# Fitting a nanobody to a ribosomal protein L7/L12 C-terminal domain-containing protein

A lysine on a target loop lies against the aromatic side chains of the starting nanobody, while CDR3 covers a neighboring hydrophobic stretch and a charged helix. The target is a ribosomal protein L7/L12 C-terminal domain-containing protein, possibly just one domain of it. Every structure and binding outcome here is computed, and none comes from an experiment.

Target: MELAVKKAFIDKNDKGKIYKVGETLHTDELNRVNDLVARGICVIKSLESKQAEKVTFQDNEYDLNVVKDALESINAPVAKNAGVKGVTKAIEALSDESVTALKEALEK

Starting nanobody: QWQLVESGGGLVQAGGSLRLSCTASGFTVSDYYMAWYRQTAGNEREWVAFIDDGGNTDYAKSVKGRFTISRDNAKNTVYLQMNSLKPEDTAVYYCATLIDLRGGDYEVHWGQGTPVTVSS

Structure prediction before any mutation:
């Protein structure tokens, strides 16, 4: 699991390992993940993208993650790490049929 | 508001000694783990010394036997006694409060730093 660091902290096993804001932590330890996320020290990287960004589609704003899920549901997935610009370009490249499918997927 | 203020830095000849002080406000130093870190230009901060809430200490290999961390609870102050100083000890020294997290990691609060220069 990958976490984005939002507040600096010190590694549990190595006082010399300082995680800085903007660094990525890889860990499979669920108790560690839950603690760091619950305290606001880290966020799950996919969740941070969803919370922070909006994508415009047909004059409406949608959460980035909602649009990415909708694109996957209509078999037009984008890269896992795609941001607002990448998703916007992917929408612009859709056929008229895929645009209609995307609209219906977002209206659920 | 939590604050840490370091003092005691300066210029010293190789082989000399300095004592750094870190005075806390807004919290009691004996309730938390306290540490010293140091940083040279262009490098990451390096852990130097640690003291837990029970007074147990630990040191980086590079300073063990030369540096001593201690605290004075009446003054709410943590010290770093640095002996047998070497030019490679030249750095900005930071006091830190380490808060033990449930997952085992530490939340960190930094002081402003105090510069130490060891001349040859």
């Amino acid at each position: 699991m990958e976490l984005a660091v939002k507040k600096a902290f010190i590694d549990k096993n190595d006082k010399g390992k300082i995680y800085k804001v903007g660094e990525t932590l890889h860990t499979d330890e669920l108790n560690r993940v839950n603690d760091l996320v619950a305290r606001g020290i880290c966020v799950i990287k996919s969740l941070e993208s969803k919370q922070a960004e909006k994508v415009t589609f047909q004059d409406n704003e949608y959460d980035l993650n909602v649009v990415k899920d909708a694109l996957e549901s209509i078999n037009a997935p984008v890269a896992k790490n795609a941001g607002v610009k990448g998703v916007t370009k992917a929408i612009e490249a859709l056929s008229d049929e895929s645009v209609t499918a995307l609209k219906e997927a977002l209206e659920k | 508001q939590w604050q840490l203020v370091e003092s005691g830095g300066g210029l010293v000849q190789a082989g000399g000694s300095l004592r750094l002080s870190c005075t806390a406000s807004g919290f009691t130093v004996s309730d938390y783990y306290m540490a010293w870190y140091r940083q040279t230009a262009g490098n990451e901060r390096e852990w130097v010394a640690f003291i837990d809430d029970g007074g147990n200490t630990d040191y980086a290999k590079s300073v063990k036997g030369r540096f001593t961390i201690s605290r004075d609870n009446a003054k709410n102050t943590v010290y770093l006694q640095m002996n047998s100083l070497k030019p490679e000890d030249t750095a900005v020294y930071y006091c830190a409060t380490l808060i033990d997290l449930r997952g085992g990691d530490y939340e960190v609060h930094w002081g402003q730093g105090t510069p130490v220069t060891v001349s040859s």

That lysine is target Lys15. Numbering is sequential along each chain, with no antibody scheme, and residues belong to the nanobody unless labelled as the target's.

## The helix and the lysine loop

Step 1 changes Ile99 to Thr and Gly104 to Gln in CDR3. Ile99 has no stable contact, and Gly104 only grazes target Lys12. Predicted binding is stronger, and both mutations are kept. Gln104 rests against target Asp35, and the backbones of Thr99 and Asp105 hydrogen-bond to target Arg39, while Gly103 loses its bond to target Asp35. The loop seems to settle better on the helix, though either mutation could be responsible.

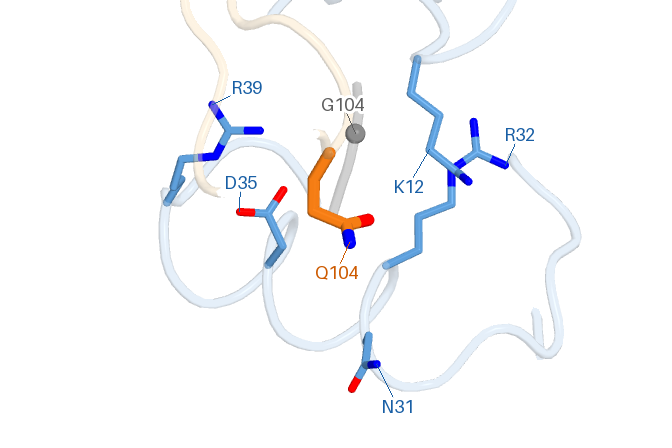
Gly104 to Gln near target Lys12, Asp35 and Arg39, with the old residue gray, the new one orange and the target's residues blue. Each close-up shows one of several predicted models, with close polar atoms joined by dashes; the text follows the consensus of the predictions, so the two can differ.

Step 2 takes Phe50 to Asp in CDR2 and Tyr106 to Lys in CDR3. Phe50 lies against target Lys15; Tyr106 touches target Ile10 and Lys12 and pairs backbones with that isoleucine. The pair is expected to help and joins the running best. Asp50 forms a salt bridge with target Lys15, plausibly suiting its charge better than a ring does. Lys106 keeps only the backbone bond, and Val108 gains one with target Ala8. The two contributions cannot be separated here.

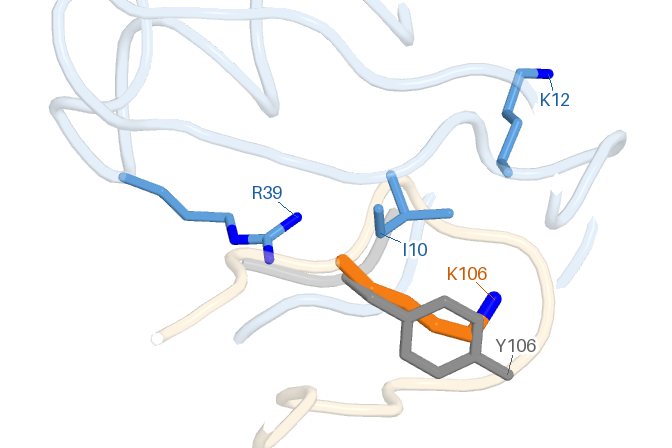
Tyr106 to Lys near target Ile10, Lys12 and Arg39, with the old binder overlaid on the new pose.

Step 3 mutates Tyr33 to Glu, at a CDR1 position with no lasting target contact. Predicted binding is stronger, so Glu33 stays. It has no steady partner either, although Thr99 and Gln104 regain their helix contacts. Added negative charge may suit the lysine-rich loop at a distance, but no direct contact explains the gain.

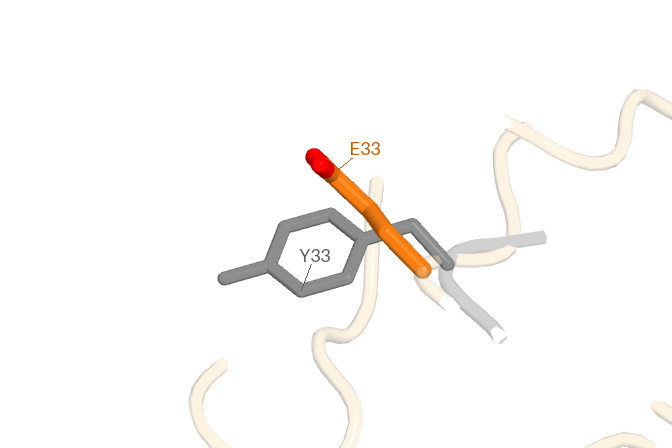
Tyr33 to Glu, with no target residue close enough to draw.

## The middle of CDR3

Step 4 returns Gln104 to Gly and Lys106 to Tyr. Gln104 sits against target Asp35, and Lys106 holds target Ile10 through its backbone. This is expected to hurt badly, and the running best stands. Tyr106 now touches target Ile10 and Lys15, and that lysine trades a salt bridge with CDR2's Asp58 for one with Glu33. Positions 99 and 104 lose their helix contacts, so disturbance on either side could be the cause.

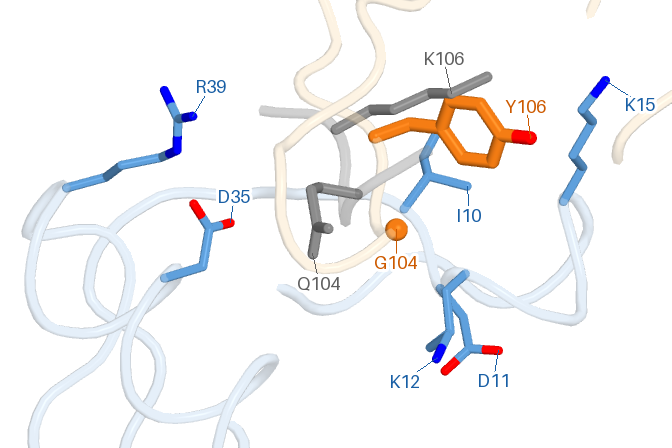
Gln104 to Gly and Lys106 to Tyr, with target Ile10, Lys12, Lys15 and Asp35.

Step 5 starts from the same contacts and changes Gln104 to Tyr and Lys106 to Tyr. Predicted binding is much weaker, and neither is kept. Tyr104 spreads over target Asn31, Arg32 and Asp35, and Tyr106 over target Ile10, Lys12 and Lys15. However, the Asp58 salt bridge and the Val108 backbone bond disappear. Extra packing apparently cannot pay for those polar links.

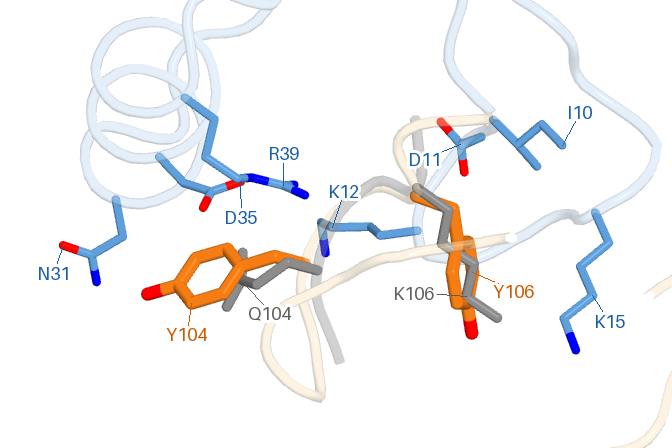
Gln104 to Tyr and Lys106 to Tyr, with target Ile10, Lys15, Asn31 and Asp35.

Step 6 changes only Gln104 to Ile, replacing the side chain that meets target Asp35. It is expected to hurt, so glutamine stays. Ile104 leans on target Arg39 instead, and Thr99 loses its hydrogen bond to that arginine. A branched, nonpolar side chain probably fits this charged surface less well than a flexible amide.

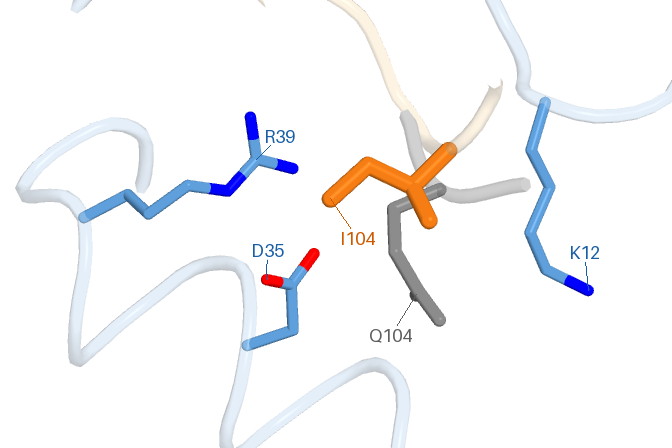
Gln104 to Ile beside target Lys12, Asp35 and Arg39.

## Along CDR3 and across to CDR2

Step 7 makes Leu98 to Ile and Leu101 to Ile. Leu98 brushes target Ile10, and Leu101 brushes target Asp35 and Arg39. Predicted binding is far weaker, and both leucines remain. Ile98 sits more firmly on target Ile10, but Ile101 has no stable contact and the Thr99 bond is lost. Branching closer to the backbone may reshape the loop.

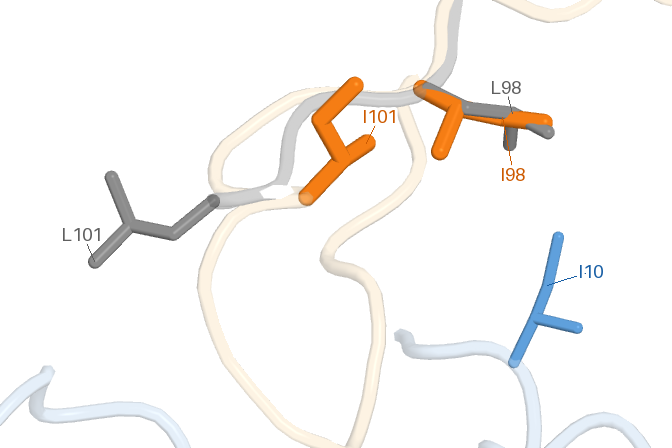
Leu98 to Ile and Leu101 to Ile with target Ile10, the old binder overlaid on the new pose.

Step 8 combines Asp50 to Trp with Gly103 to Leu. Asp50 pairs with the charge of target Lys15, while Gly103 hardly reaches target Lys12. Together they are expected to hurt a great deal and are dropped. Trp50 touches target Lys15 without a salt bridge, Leu103 adds no contact, and Thr99 and Gln104 let go of the helix. Lost charge pairing and a less pliable loop are both plausible causes.

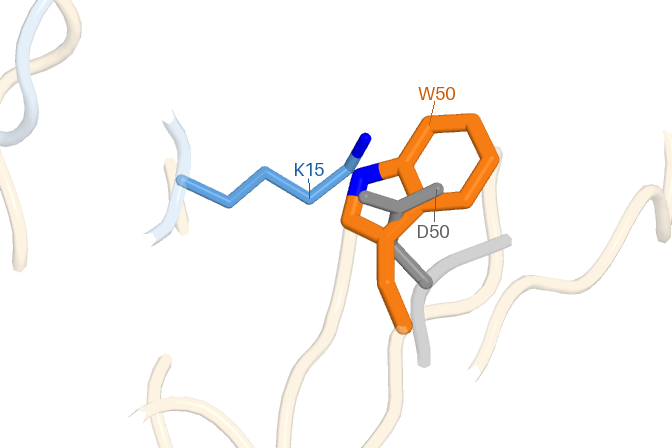
Asp50 to Trp beside target Lys15.

Step 9 shortens two side chains, Leu101 to Val and Glu107 to Asp. Leu101 skims the helix, and Glu107 lies against target Lys7. The result is much weaker predicted binding, leaving the running best unchanged. Val101 finds no steady partner, Asp107 shifts to target Ile41, and Val108 loses its backbone bond to target Ala8. Even conservative mutations can evidently upset the alignment of this loop.

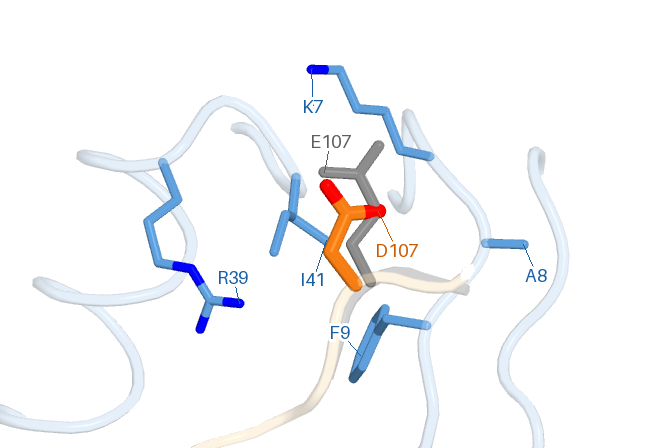
Glu107 to Asp with target Lys7, Ala8, Phe9, Arg39 and Ile41.

Step 10 pairs Leu101 to Arg with Asp105 to Ser. Leu101 touches the helix only lightly. Asp105 nestles among target Phe9, Lys12, Arg32 and Leu36, forming a salt bridge with the arginine and a hydrogen bond to the lysine's backbone. Predicted binding is far weaker, and the pair is discarded. The nanobody cannot be placed reliably, so there are no new contacts to read. Losing Asp105's network could explain this, as could putting an arginine near target Arg39.

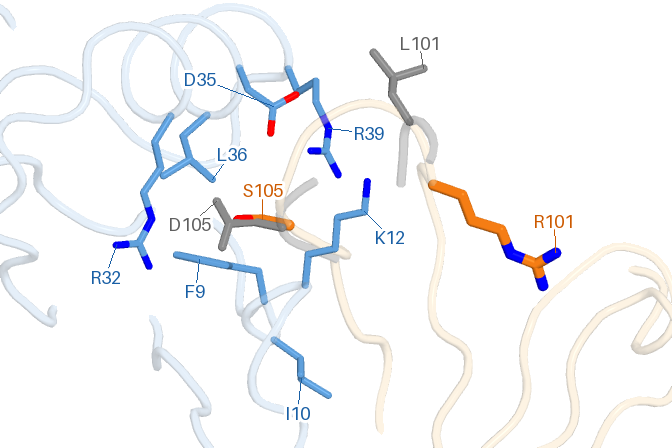
Leu101 to Arg and Asp105 to Ser, with target Phe9, Lys12, Arg32, Leu36 and Arg39.

## The rim beside target Arg39

Step 11 changes Asp100 to Gly, where the aspartate makes only glancing contact with target Arg39. This is expected to help and becomes the running best. Gly100 is just as marginal a contact, and Gln104 no longer rests on target Asp35. The contacts do not explain the improvement.

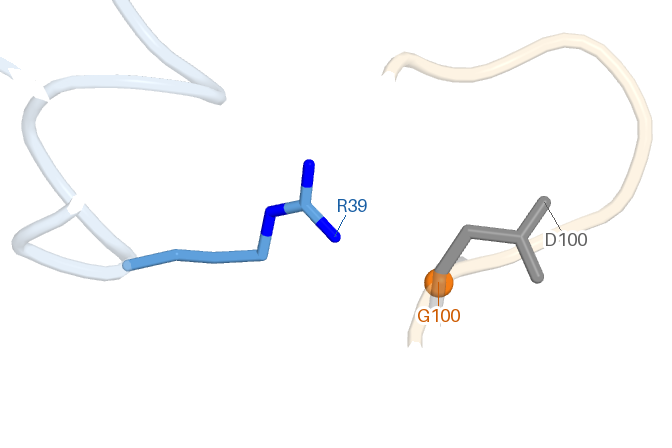
Asp100 to Gly beside target Arg39.

Step 12 revisits that lightly touching position with Gly100 to Tyr. Predicted binding is about the same, so glycine stays. Tyr100 also just grazes target Arg39; Gln104 regains its contact, and framework Glu44 loses its salt bridge to target Lys20. Since tiny and bulky residues fare alike, the previous gain probably reflects removing aspartate more than adding flexibility.

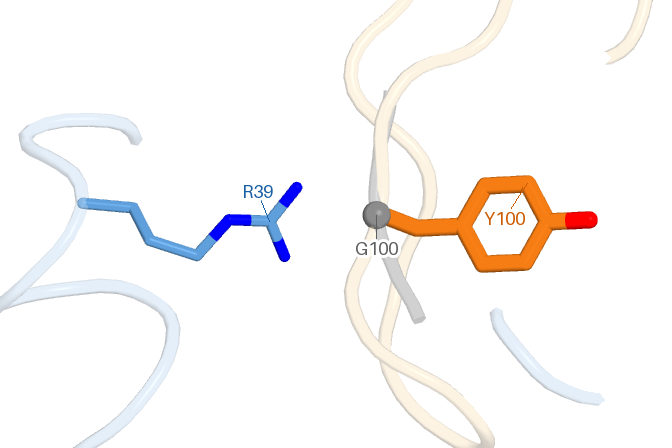
Gly100 to Tyr beside target Arg39.

## Around target Lys12 and Lys15

Step 13 restores two starting residues with Asp50 to Phe and Lys106 to Tyr. Asp50 bridges to target Lys15, and Lys106 pairs backbones with target Ile10. Predicted binding is weaker, and neither is retained. The rings recover their earlier packing, but target Lys15 loses both aspartate bridges while gaining one with Glu33. Val108 also loses its backbone bond. A restored salt bridge from Glu107 to target Lys7 seems insufficient compensation.

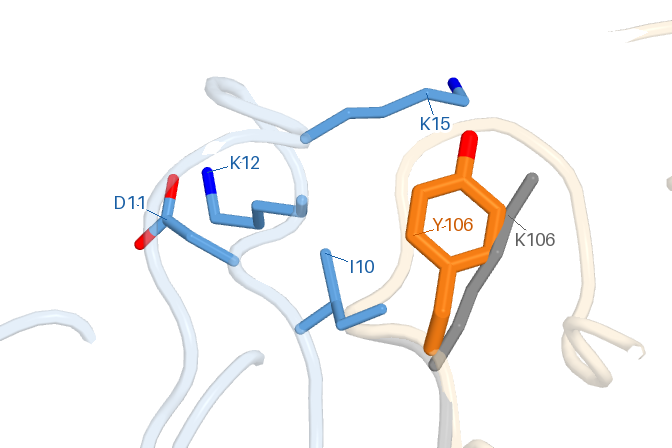
Lys106 to Tyr with target Ile10, Asp11, Lys12 and Lys15.

Step 14 mutates Lys106 to Trp alone, where the lysine's only steady contact is its backbone bond to target Ile10. The mutation is expected to hurt, so lysine stays. Trp106 keeps that bond and adds packing against the isoleucine, but target Lys15 again switches from Asp58 to Glu33. The same switch accompanies every return to tyrosine, suggesting that a ring here disturbs the nearby charge network.

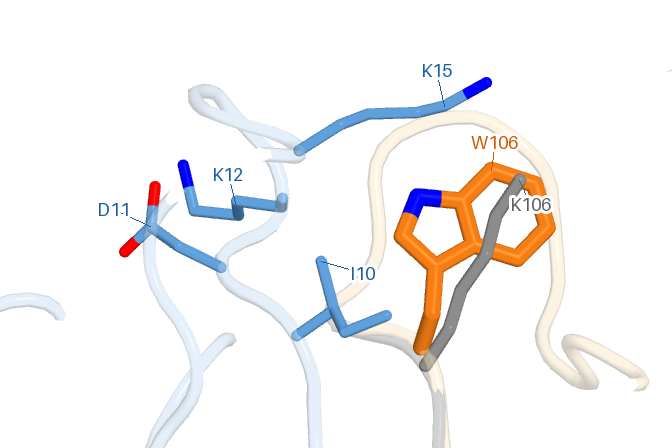
Lys106 to Trp with target Ile10, Asp11, Lys12 and Lys15.

Step 15 changes Asp50 to Phe and Asp58 to Tyr, both salt-bridge partners of target Lys15. Predicted binding is weaker, and the aspartates remain. Phe50 lies against the lysine, while Tyr58 makes no lasting contact. With position 106 untouched, this is the clearest sign that the lysine prefers acidic partners, although it does not show which matters more.

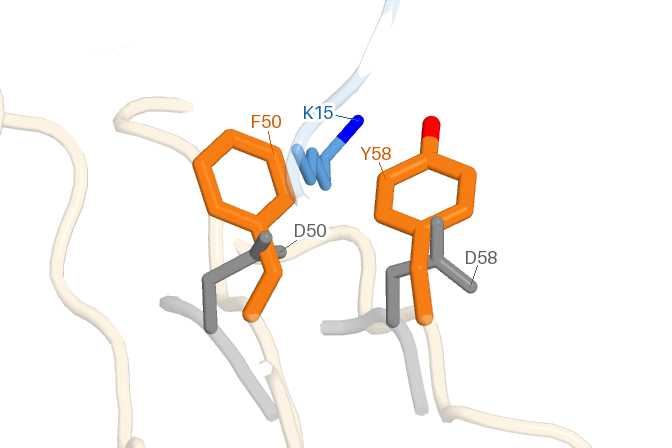
Asp50 to Phe and Asp58 to Tyr around target Lys15.

Step 16 introduces Gly103 to Tyr and Asp105 to Trp. Gly103 scarcely meets target Lys12, whereas Asp105 bonds to that residue's backbone and to target Arg32. The combination is expected to hurt severely and is not kept. Tyr103 reaches target Asp35 and Arg39, and Trp105 contacts target Phe9, Asp11, Arg32, Asp35 and Leu36. Both polar links of the aspartate side chain vanish, along with the Thr99 bond, and the added bulk probably cannot replace them.

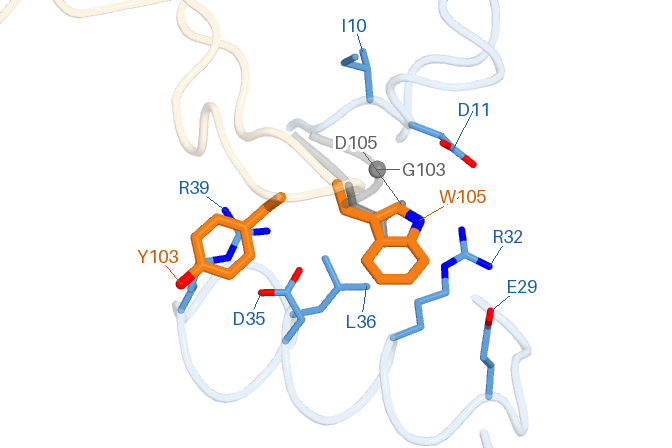
Gly103 to Tyr and Asp105 to Trp, with target Asp11, Arg32, Asp35, Leu36 and Arg39.

## The whole interface

The overall best comes from step 11 and carries Tyr33 to Glu, Phe50 to Asp, Ile99 to Thr, Asp100 to Gly, Gly104 to Gln and Tyr106 to Lys. Its predicted binding is far stronger than the starting design's, with moderate confidence in the modelled interface.

Final nanobody: QWQLVESGGGLVQAGGSLRLSCTASGFTVSDYEMAWYRQTAGNEREWVADIDDGGNTDYAKSVKGRFTISRDNAKNTVYLQMNSLKPEDTAVYYCATLTGLRGQDKEVHWGQGTPVTVSS

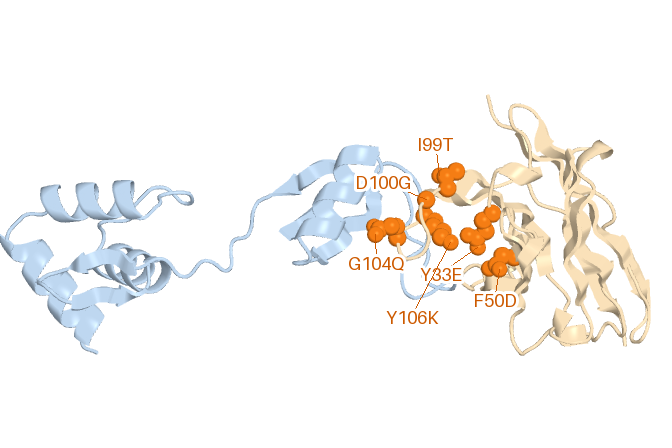
The final complex, with the target pale blue, the nanobody pale orange and side chains that differ from the start as orange spheres.

The predictions favor acidic side chains facing the target's positive charges: Asp50 and Asp58 at target Lys15, and Asp105 at target Arg32, despite nearby target Asp11 and Asp35. Each is only ever mutated alongside another residue, so their individual weights are uncertain. The favored pose also pairs the backbones of positions 106 and 108 with target Ile10 and Ala8. Tyr37, Val108 and Trp110 cover the hydrophobic patch around target Ile10 and Ile18, Trp47 flanks target Lys15, and Glu44 meets target Lys20, although these side chains are never varied.

Around that core, the predictions prefer Glu33 to tyrosine, Gln104 to isoleucine, and glycine or tyrosine to aspartate at 100. They favor Lys106 over an aromatic ring, and a loop shape that lets Thr99's backbone reach target Arg39. On the evidence of paired mutations, they also discourage replacing Leu101 or enlarging Gly103. Above all, they argue against adding hydrophobic bulk at the cost of a salt bridge or backbone hydrogen bond.